Mutations in a nanobody modeled against an actinomycete phosphohydrolase

The binder covers a mostly helical surface in the C-terminal part of a phosphohydrolase from Actinomycetes, together with the short loop that ends the chain. This surface mixes nonpolar side chains with charged and polar ones, and the binder is a 114-residue nanobody. Every complex described here is a computed model, and every outcome is a prediction rather than a measurement.

Target sequence: MSSMGDRWAHVLAVGSLAAKLAAQTRHVPDVVVAAAWLHDIGYAPHVRSSGFHPVDGADFLAARHAPSELVSLVAYHSGAAYEAEERGLAAKLAAFGEPEQTNLDMLTLVDMSTGPTGIRVSVHQRLAEILTRYDTDHPVHRAITRSRESLIESCVRAARLLDLSDEWVFAPV

Starting binder: QVQLQESGGGLVQAGGSLRLSCAASGSSLSGAVKGWYRQAPGKQREFVAISLGGSTYYAGSVKGRFTISRDNAKNTVYLQMNSLEPEDTAVYYCNVFYKNKNYWGQGTQVTVSA

Co-folded model of the target and the binder:
Amino acid sequence: MSSMGDRWAHVLAVGSLAAKLAAQTRHVPDVVVAAAWLHDIGYAPHVRSSGFHPVDGADFLAARHAPSELVSLVAYHSGAAYEAEERGLAAKLAAFGEPEQTNLDMLTLVDMSTGPTGIRVSVHQRLAEILTRYDTDHPVHRAITRSRESLIESCVRAARLLDLSDEWVFAPV
Amino acid sequence: QVQLQESGGGLVQAGGSLRLSCAASGSSLSGAVKGWYRQAPGKQREFVAISLGGSTYYAGSVKGRFTISRDNAKNTVYLQMNSLEPEDTAVYYCNVFYKNKNYWGQGTQVTVSA
């Protein structure tokens, strides 16, 4: 099965998890659920441009007049600012404006709690998978190494807002 | 396959210290998520400490008292537990996540008397 098949499964699972959490609480705004469904559209062949999927997805949505918060969430999802720095794309990312931190934290939680094939994972399991997938010289590996404590803190903040336990975030699956 | 063997549990008076060990075989611990969890009687298993690379994270109830560490030469993960309290009484489990699989030790009992 192609890598696009796994990406599809991941995106569907992230969107579904966001929607499930939104059904359980009023704290998950519709824009976060939409961002969860759309966060990886920059990998689609017809959307890909620069090769940096957060920016490519955000550009695609902006061209279609999507709400600015949705565009910013896609642009900044899951530590994209750190990866943009490693790729020399920080200025291009900054042009989108930053999303609301609480919304970004919730998007980060659902994305980082979903493995590459769509299964639930802990945040640490997700980070370890990413670090294994990319060589130490790769921009993604460098970005995750620099951001992993920040990403974990983002997930903890989101979990607390949503009344989810530390066990929800940290328990191995 | 990875096999984990815990040791170092026992009975200790409040205020005392213990060092738990988790020896791994069948893989290098490099690149693995290493963690300690505990389960008290009648309670759910709870997170204690996690390490990935140089980053460590602790449950609020143990932060400042417990330290997770590793000895690469011995392929062993440690949990140094200081200033123990009766509420720390539990079975402690080592967990390793390596190549998308979870491995668990059988647990070691820690009992802290008042």
């Amino acid at each position: 099965m192609s890598s696009m098949g796994d990406r599809w499964a991941h995106v569907l699972a992230v969107g579904s998890l966001a929607a499930k959490l939104a059904a359980q609480t009023r704290h998950v705004p519709d824009v976060v659920v939409a961002a969860a469904w759309l966060h990886d559209i920059g990998y689609a062949p017809h959307v890909r441009s620069s090769g940096f999927h957060p920016v490519d997805g955000a550009d695609f949505l902006a061209a279609r007049h999507a709400p600015s918060e949705l565009v910013s969430l896609v642009a900044y999802h899951s530590g994209a600012a750190y990866e943009a720095e490693e790729r020399g794309l920080a200025a291009k990312l900054a042009a989108f404006g930053e999303p609301e931190q609480t919304n970004l934290d919730m998007l980060t939680l659902v994305d980082m709690s979903t493995g590459p094939t769509g299964i639930r994972v802990s945040v640490h399991q997700r980070l370890a998978e990413i670090l294994t997938r990319y060589d130490t010289d790769h921009p993604v590996h460098r970005a995750i190494t620099r951001s992993r404590e920040s990403l974990i803190e983002s997930c903890v903040r989101a979990a607390r807002l949503l009344d989810l336990s530390d066990e929800w975030v940290f328990a191995p699956v | 396959q990875v096999q984990l063997q815990e040791s170092g549990g026992g009975l200790v008076q409040a205020g005392g210290s213990l060092r738990l060990s988790c020896a791994a075989s069948g893989s290098s611990l490099s690149g693995a998520v290493k963690g300690w969890y505990r389960q008290a009687p009648g309670k759910q298993r709870e997170f204690v400490a996690i390490s990935l690379g140089g980053s460590t994270y602790y449950a609020g109830s143990v932060k400042g008292r417990f330290t997770i560490s590793r000895d690469n030469a011995k392929n062993t993960v440690y949990l140094q537990m200081n200033s123990l309290e009766p509420e720390d009484t539990a079975v402690y489990y080592c967990n390793v996540f390596y190549k998308n699989k979870n491995y668990w030790g059988q647990g070691t009992q820690v009992t802290v008397s008042a």

Residues are numbered sequentially along each chain, not by an antibody scheme. At the start, the binder's CDR1 touches target H124, and CDR2 lies across the helices bearing target L127, R148 and I152. CDR3 reaches target Q125 and the chain end, where framework residues Y37, F47 and W104 gather around target F170 and P172.

The first variant changes G to E at position 54 and N to A at position 102. Binder G54 only grazes target R148, while N102 hydrogen bonds to target Q125 and the backbone of V173. Applied to this binder, the pair is predicted to be highly detrimental to binding. No reliable pose emerges. Alanine cannot make the amide's hydrogen bonds, and glutamate may restrict a flexible turn, but their effects cannot be separated.

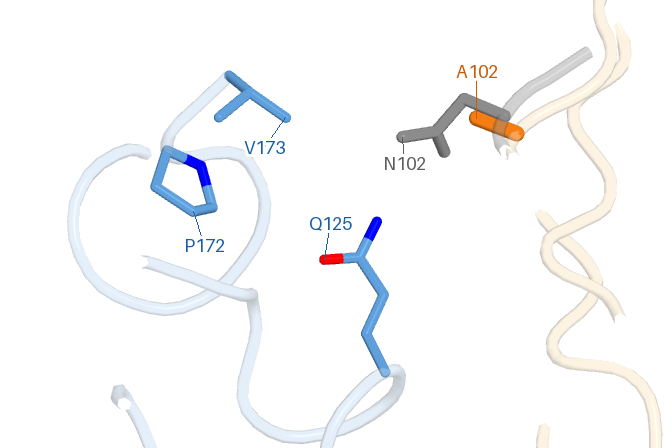
N to A at position 102 is shown near target Q125, P172 and V173, with the old side chain in gray, the new one in orange and target residues in blue. Only one of the repeated predictions is pictured each time, with dashes for its possible hydrogen bonds; only those that persist from model to model count as bonds in the text.

The next variant changes S to A at position 55, where the CDR2 serine rests against target R148. The prediction is a gain in affinity, and this variant becomes the running best. A55 stays against R148, while binder Y57 gains a hydrogen bond to target R160 and N102 loses its bond to the target V173 backbone. The hydroxyl appears dispensable, and a methyl group may better suit the nonpolar stem of the arginine.

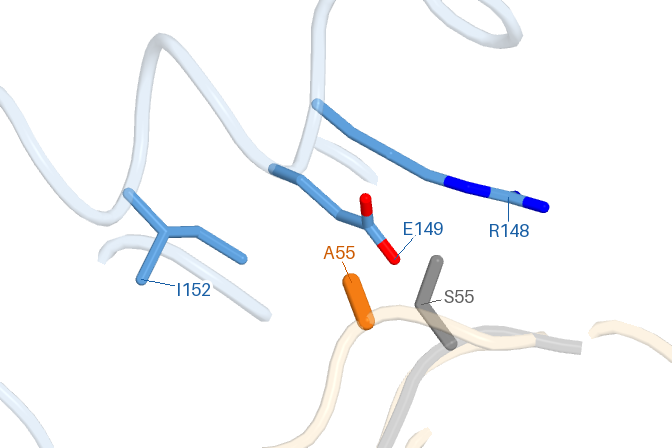
S to A at position 55 is shown near target R148, E149 and I152.

On that background, G to Q at position 53 is paired with N to L at position 102. Binder G53 lightly touches target R148, and N102 bonds to target Q125 while lying against P172. This variant should bind far less tightly than the running best. The model cannot place it with confidence. Leucine removes a polar group and glutamine adds bulk to CDR2, and either could be responsible.

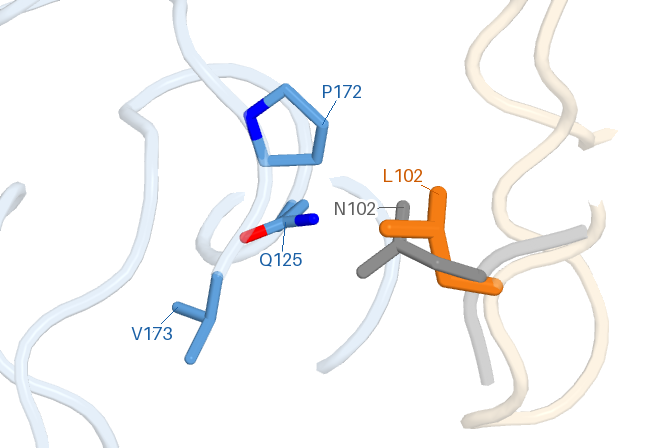
N to L at position 102 is overlaid on the earlier design's pose, near target Q125, P172 and V173.

Another variant changes A to G at position 55 and N to F at position 100. A55 contacts target R148, and N100, in CDR3, just reaches target E129. Carrying both mutations, the binder is predicted to bind much worse than the running best. There is no dependable pose to inspect. Glycine may loosen CDR2, or the phenyl ring may fit poorly beside an acidic residue.

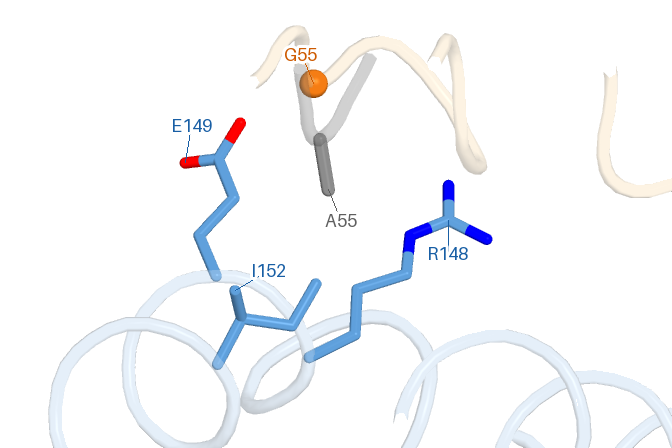
A to G at position 55 is overlaid on the earlier design's pose, near target R148, E149 and I152.

A to L at position 55 is then combined with N to T at position 102, replacing the alanine on target R148 and the asparagine at target Q125 and P172. With these in place, the binder is expected to bind worse. L55 lies against target R148 and E149 and makes a backbone hydrogen bond to H124, but T102 only brushes target Q125. Binder Y57 trades target V156 and R160 for H124 and I152, and F47 leaves target D166. The leucine may displace CDR2, or the shorter threonine may fail to reach its partner.

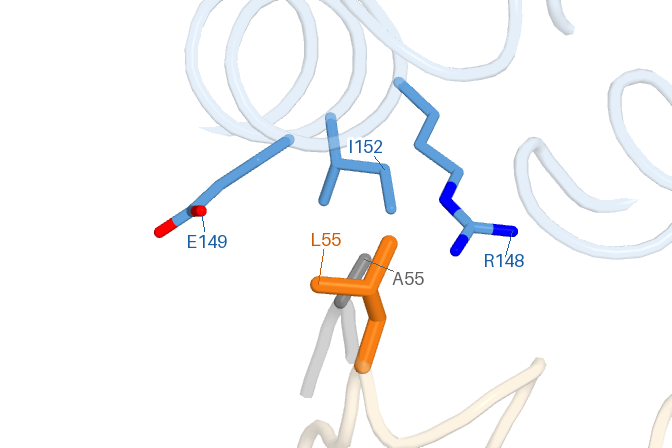
A to L at position 55 is shown near target R148, E149 and I152.

A single mutation, N to K at position 100, replaces a residue in marginal contact with target E129. It is predicted to be strongly detrimental to binding. Although lysine could in principle pair with the glutamate, K100 makes no stable target contact. Elsewhere, binder Y57 gains contact with target I152 and N102 regains its bond to target V173, so the contacts do not explain the size of the loss.

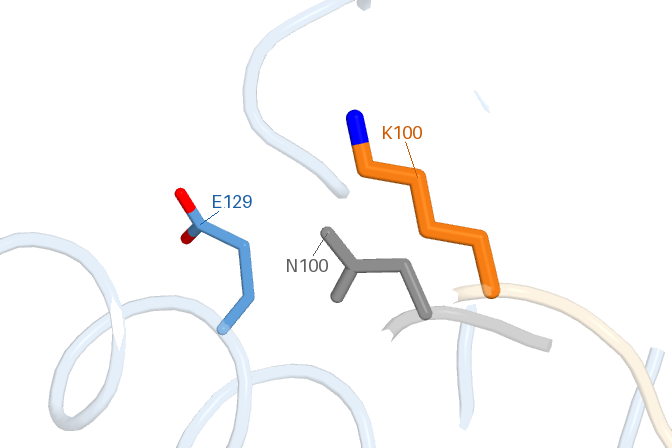
N to K at position 100 is shown near target E129.

Y to F at position 57 removes the hydroxyl from a CDR2 ring that sits against target V156 and F170 and hydrogen bonds to R160. The modeled result is a loss in affinity. F57 lies against target E149 and I152 instead, and binder F47 loses target D166. Added contacts from binder L52 to target R148 and from N102 to target V173 do not make up the difference. A ring able to hydrogen bond probably suits this partly charged surface better.

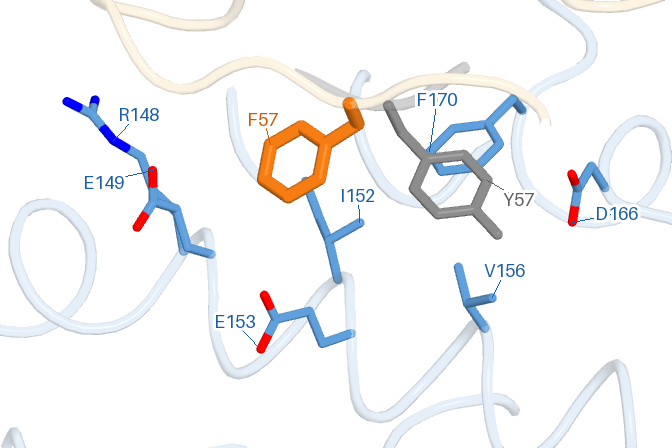
Y to F at position 57 is shown near target R148, E149, I152, E153, V156, D166 and F170.

G to H at position 54 puts a ring where glycine skims target R148 and E149. This variant should bind less tightly than the running best. H54 makes no closer contact than the glycine does. Binder Y57 exchanges its bond to target R160 for one to the E149 backbone and touches I152, while N102 bonds to target V173. The histidine seems to disturb the loop without adding packing of its own.

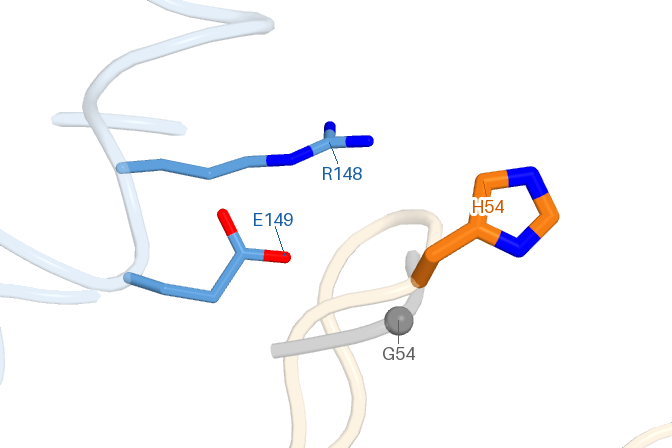
G to H at position 54 is shown near target R148 and E149.

L to W at position 52 enlarges a CDR2 side chain that rests on target L127 and A128. Carrying it, the binder is predicted to bind better, and it becomes the running best, with A55 retained. W52 keeps the leucine's contacts and extends to target H124, L131, R148 and I152. Binder Y57 moves toward target H124 and I152, giving up V156 and R160. The broad indole probably bridges the two helices and buries enough surface to outweigh the lost hydrogen bond.

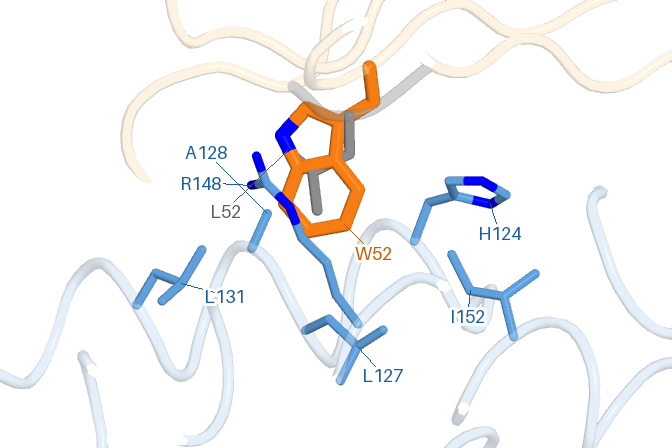
L to W at position 52 is shown near target H124, L127, A128, L131, R148 and I152.

The following variant changes V to P at position 33 and W to D at position 52. V33, in CDR1, contacts target H124, and W52 spans the patch around target L127, L131 and I152. With both in place, the binder is expected to bind far worse. No trustworthy complex is obtained. A small charged group is likely a poor match for that largely nonpolar patch, although proline may also distort CDR1.

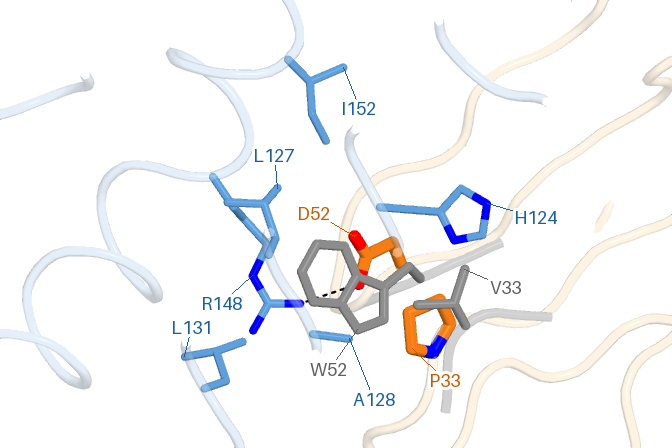
W to D at position 52 and V to P at position 33 are shown near target H124, L127, A128, L131, R148 and I152.

Y to H at position 57 comes together with F to Y at position 97. Y57 now contacts target H124, I152 and F170, and F97, in CDR3, contacts target Q125 and A128. The pair is predicted to benefit binding, and both mutations enter the running best. H57 keeps I152 and F170 and hydrogen bonds to target E153. Y97 has the same partners as the phenylalanine, while binder N102 loses its bond to target Q125. The bond to E153 is a plausible source of the gain, but neither mutation is tested alone.

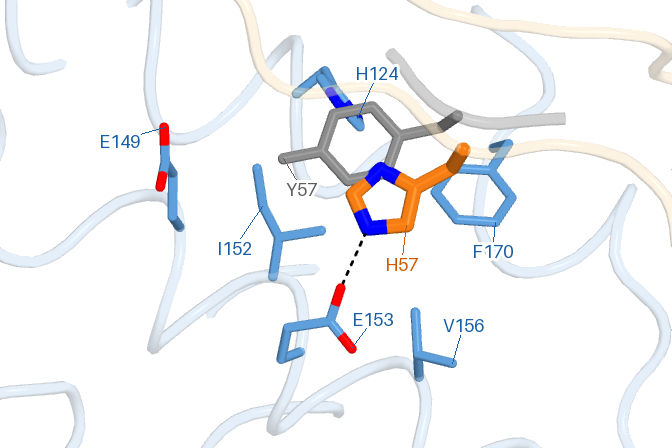
Y to H at position 57 is shown near target H124, E149, I152, E153, V156 and F170.

G to L at position 53 replaces a glycine in glancing contact with target R148 and E149. The prediction is no real difference in affinity, so the running best keeps glycine. L53 leans on R148 and makes a backbone hydrogen bond to it. These contacts may be too exposed to matter, or may be offset by strain in the loop.

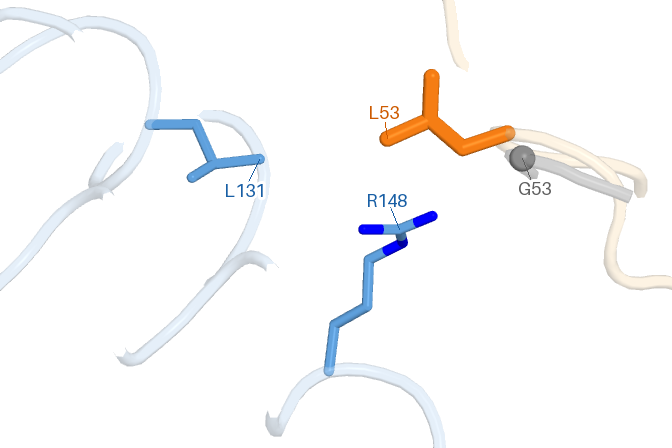
G to L at position 53 is shown near target L131 and R148.

A to S at position 59 is paired with N to G at position 102. Binder A59 scarcely reaches target D166, and N102 now bonds to the backbone of target V173. This variant should bind far less tightly than the running best. Its placement is too uncertain for contacts to be read. Loss of the amide would fit the other results at position 102, though the serine may contribute.

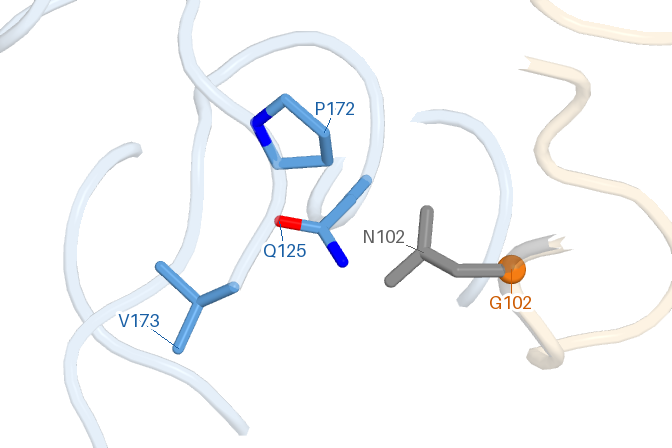
N to G at position 102 is overlaid on the earlier design's pose, near target Q125, P172 and V173.

I to L at position 50 moves the branch point of a CDR2 side chain that contacts target H124 and F170. Carrying this mutation, the binder is predicted to bind much worse than the running best. L50 keeps H124 but loses F170. Binder F47 also parts from target D166, and H57 loses its bond to target E153. The shape of isoleucine apparently helps to seat its neighbors, in a way that similar size and hydrophobicity do not reproduce.

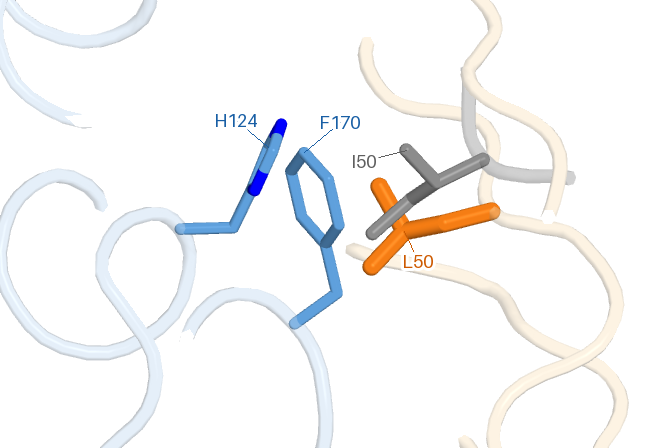
I to L at position 50 is shown near target H124 and F170.

H to M at position 57 replaces the ring that lies against target I152 and F170 and bonds to E153. With methionine in place, the binder is expected to bind far worse. The model settles on no convincing arrangement. A flexible, nonpolar chain probably supplies neither the flat packing face nor the hydrogen bond of histidine.

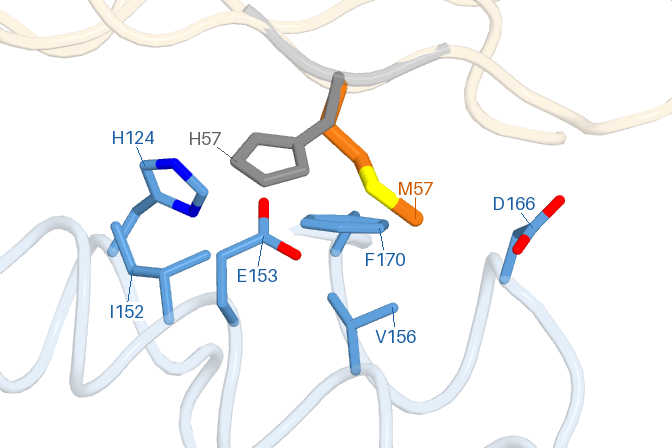
H to M at position 57 is overlaid on the earlier design's pose, near target H124, I152, E153, V156, D166 and F170.

The overall best design carries L to W at position 52, S to A at position 55, Y to H at position 57 and F to Y at position 97. It is predicted to bind far better than the starting binder, and its interface is modeled with confidence.

Final binder: QVQLQESGGGLVQAGGSLRLSCAASGSSLSGAVKGWYRQAPGKQREFVAISWGGATHYAGSVKGRFTISRDNAKNTVYLQMNSLEPEDTAVYYCNVYYKNKNYWGQGTQVTVSA

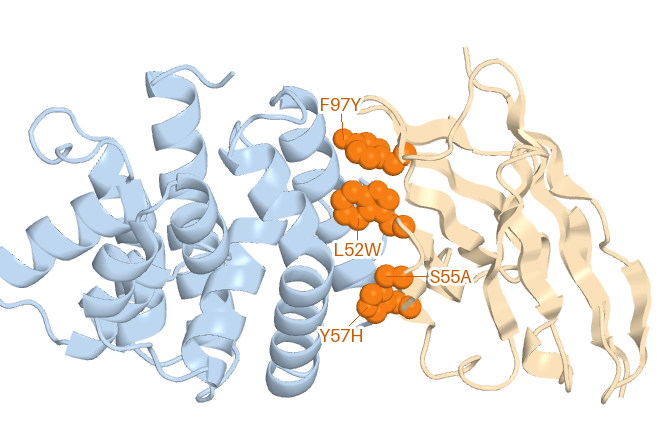
The final complex is shown with the target in pale blue, the binder in pale orange and the side chains that differ from the start as orange spheres.

Against this target, the predictions favor a closely fitted CDR2. They prefer a large aromatic at binder position 52 over target L127, L131 and I152, and isoleucine at position 50 against target H124 and F170. Position 55 does best with a small alanine beside target R148 and E149, and position 57 with a hydrogen-bonding ring, best seen as histidine reaching target E153 in a binder that also has Y97. Binder V33 and Y97 cover target H124, Q125 and A128, while the unvaried framework residues Y37, F47 and W104 hold the target's C-terminal stretch.

The predictions also favor keeping binder G54, N100 and N102, although position 102 is only ever changed alongside another. Position 53 accepts leucine without predicted benefit. The changes they argue against are leucine at position 50, histidine at 54, a nonpolar side chain at 57 and lysine at 100, and, on the weaker evidence of paired mutations, aspartate at 52 and glycine or leucine at 55.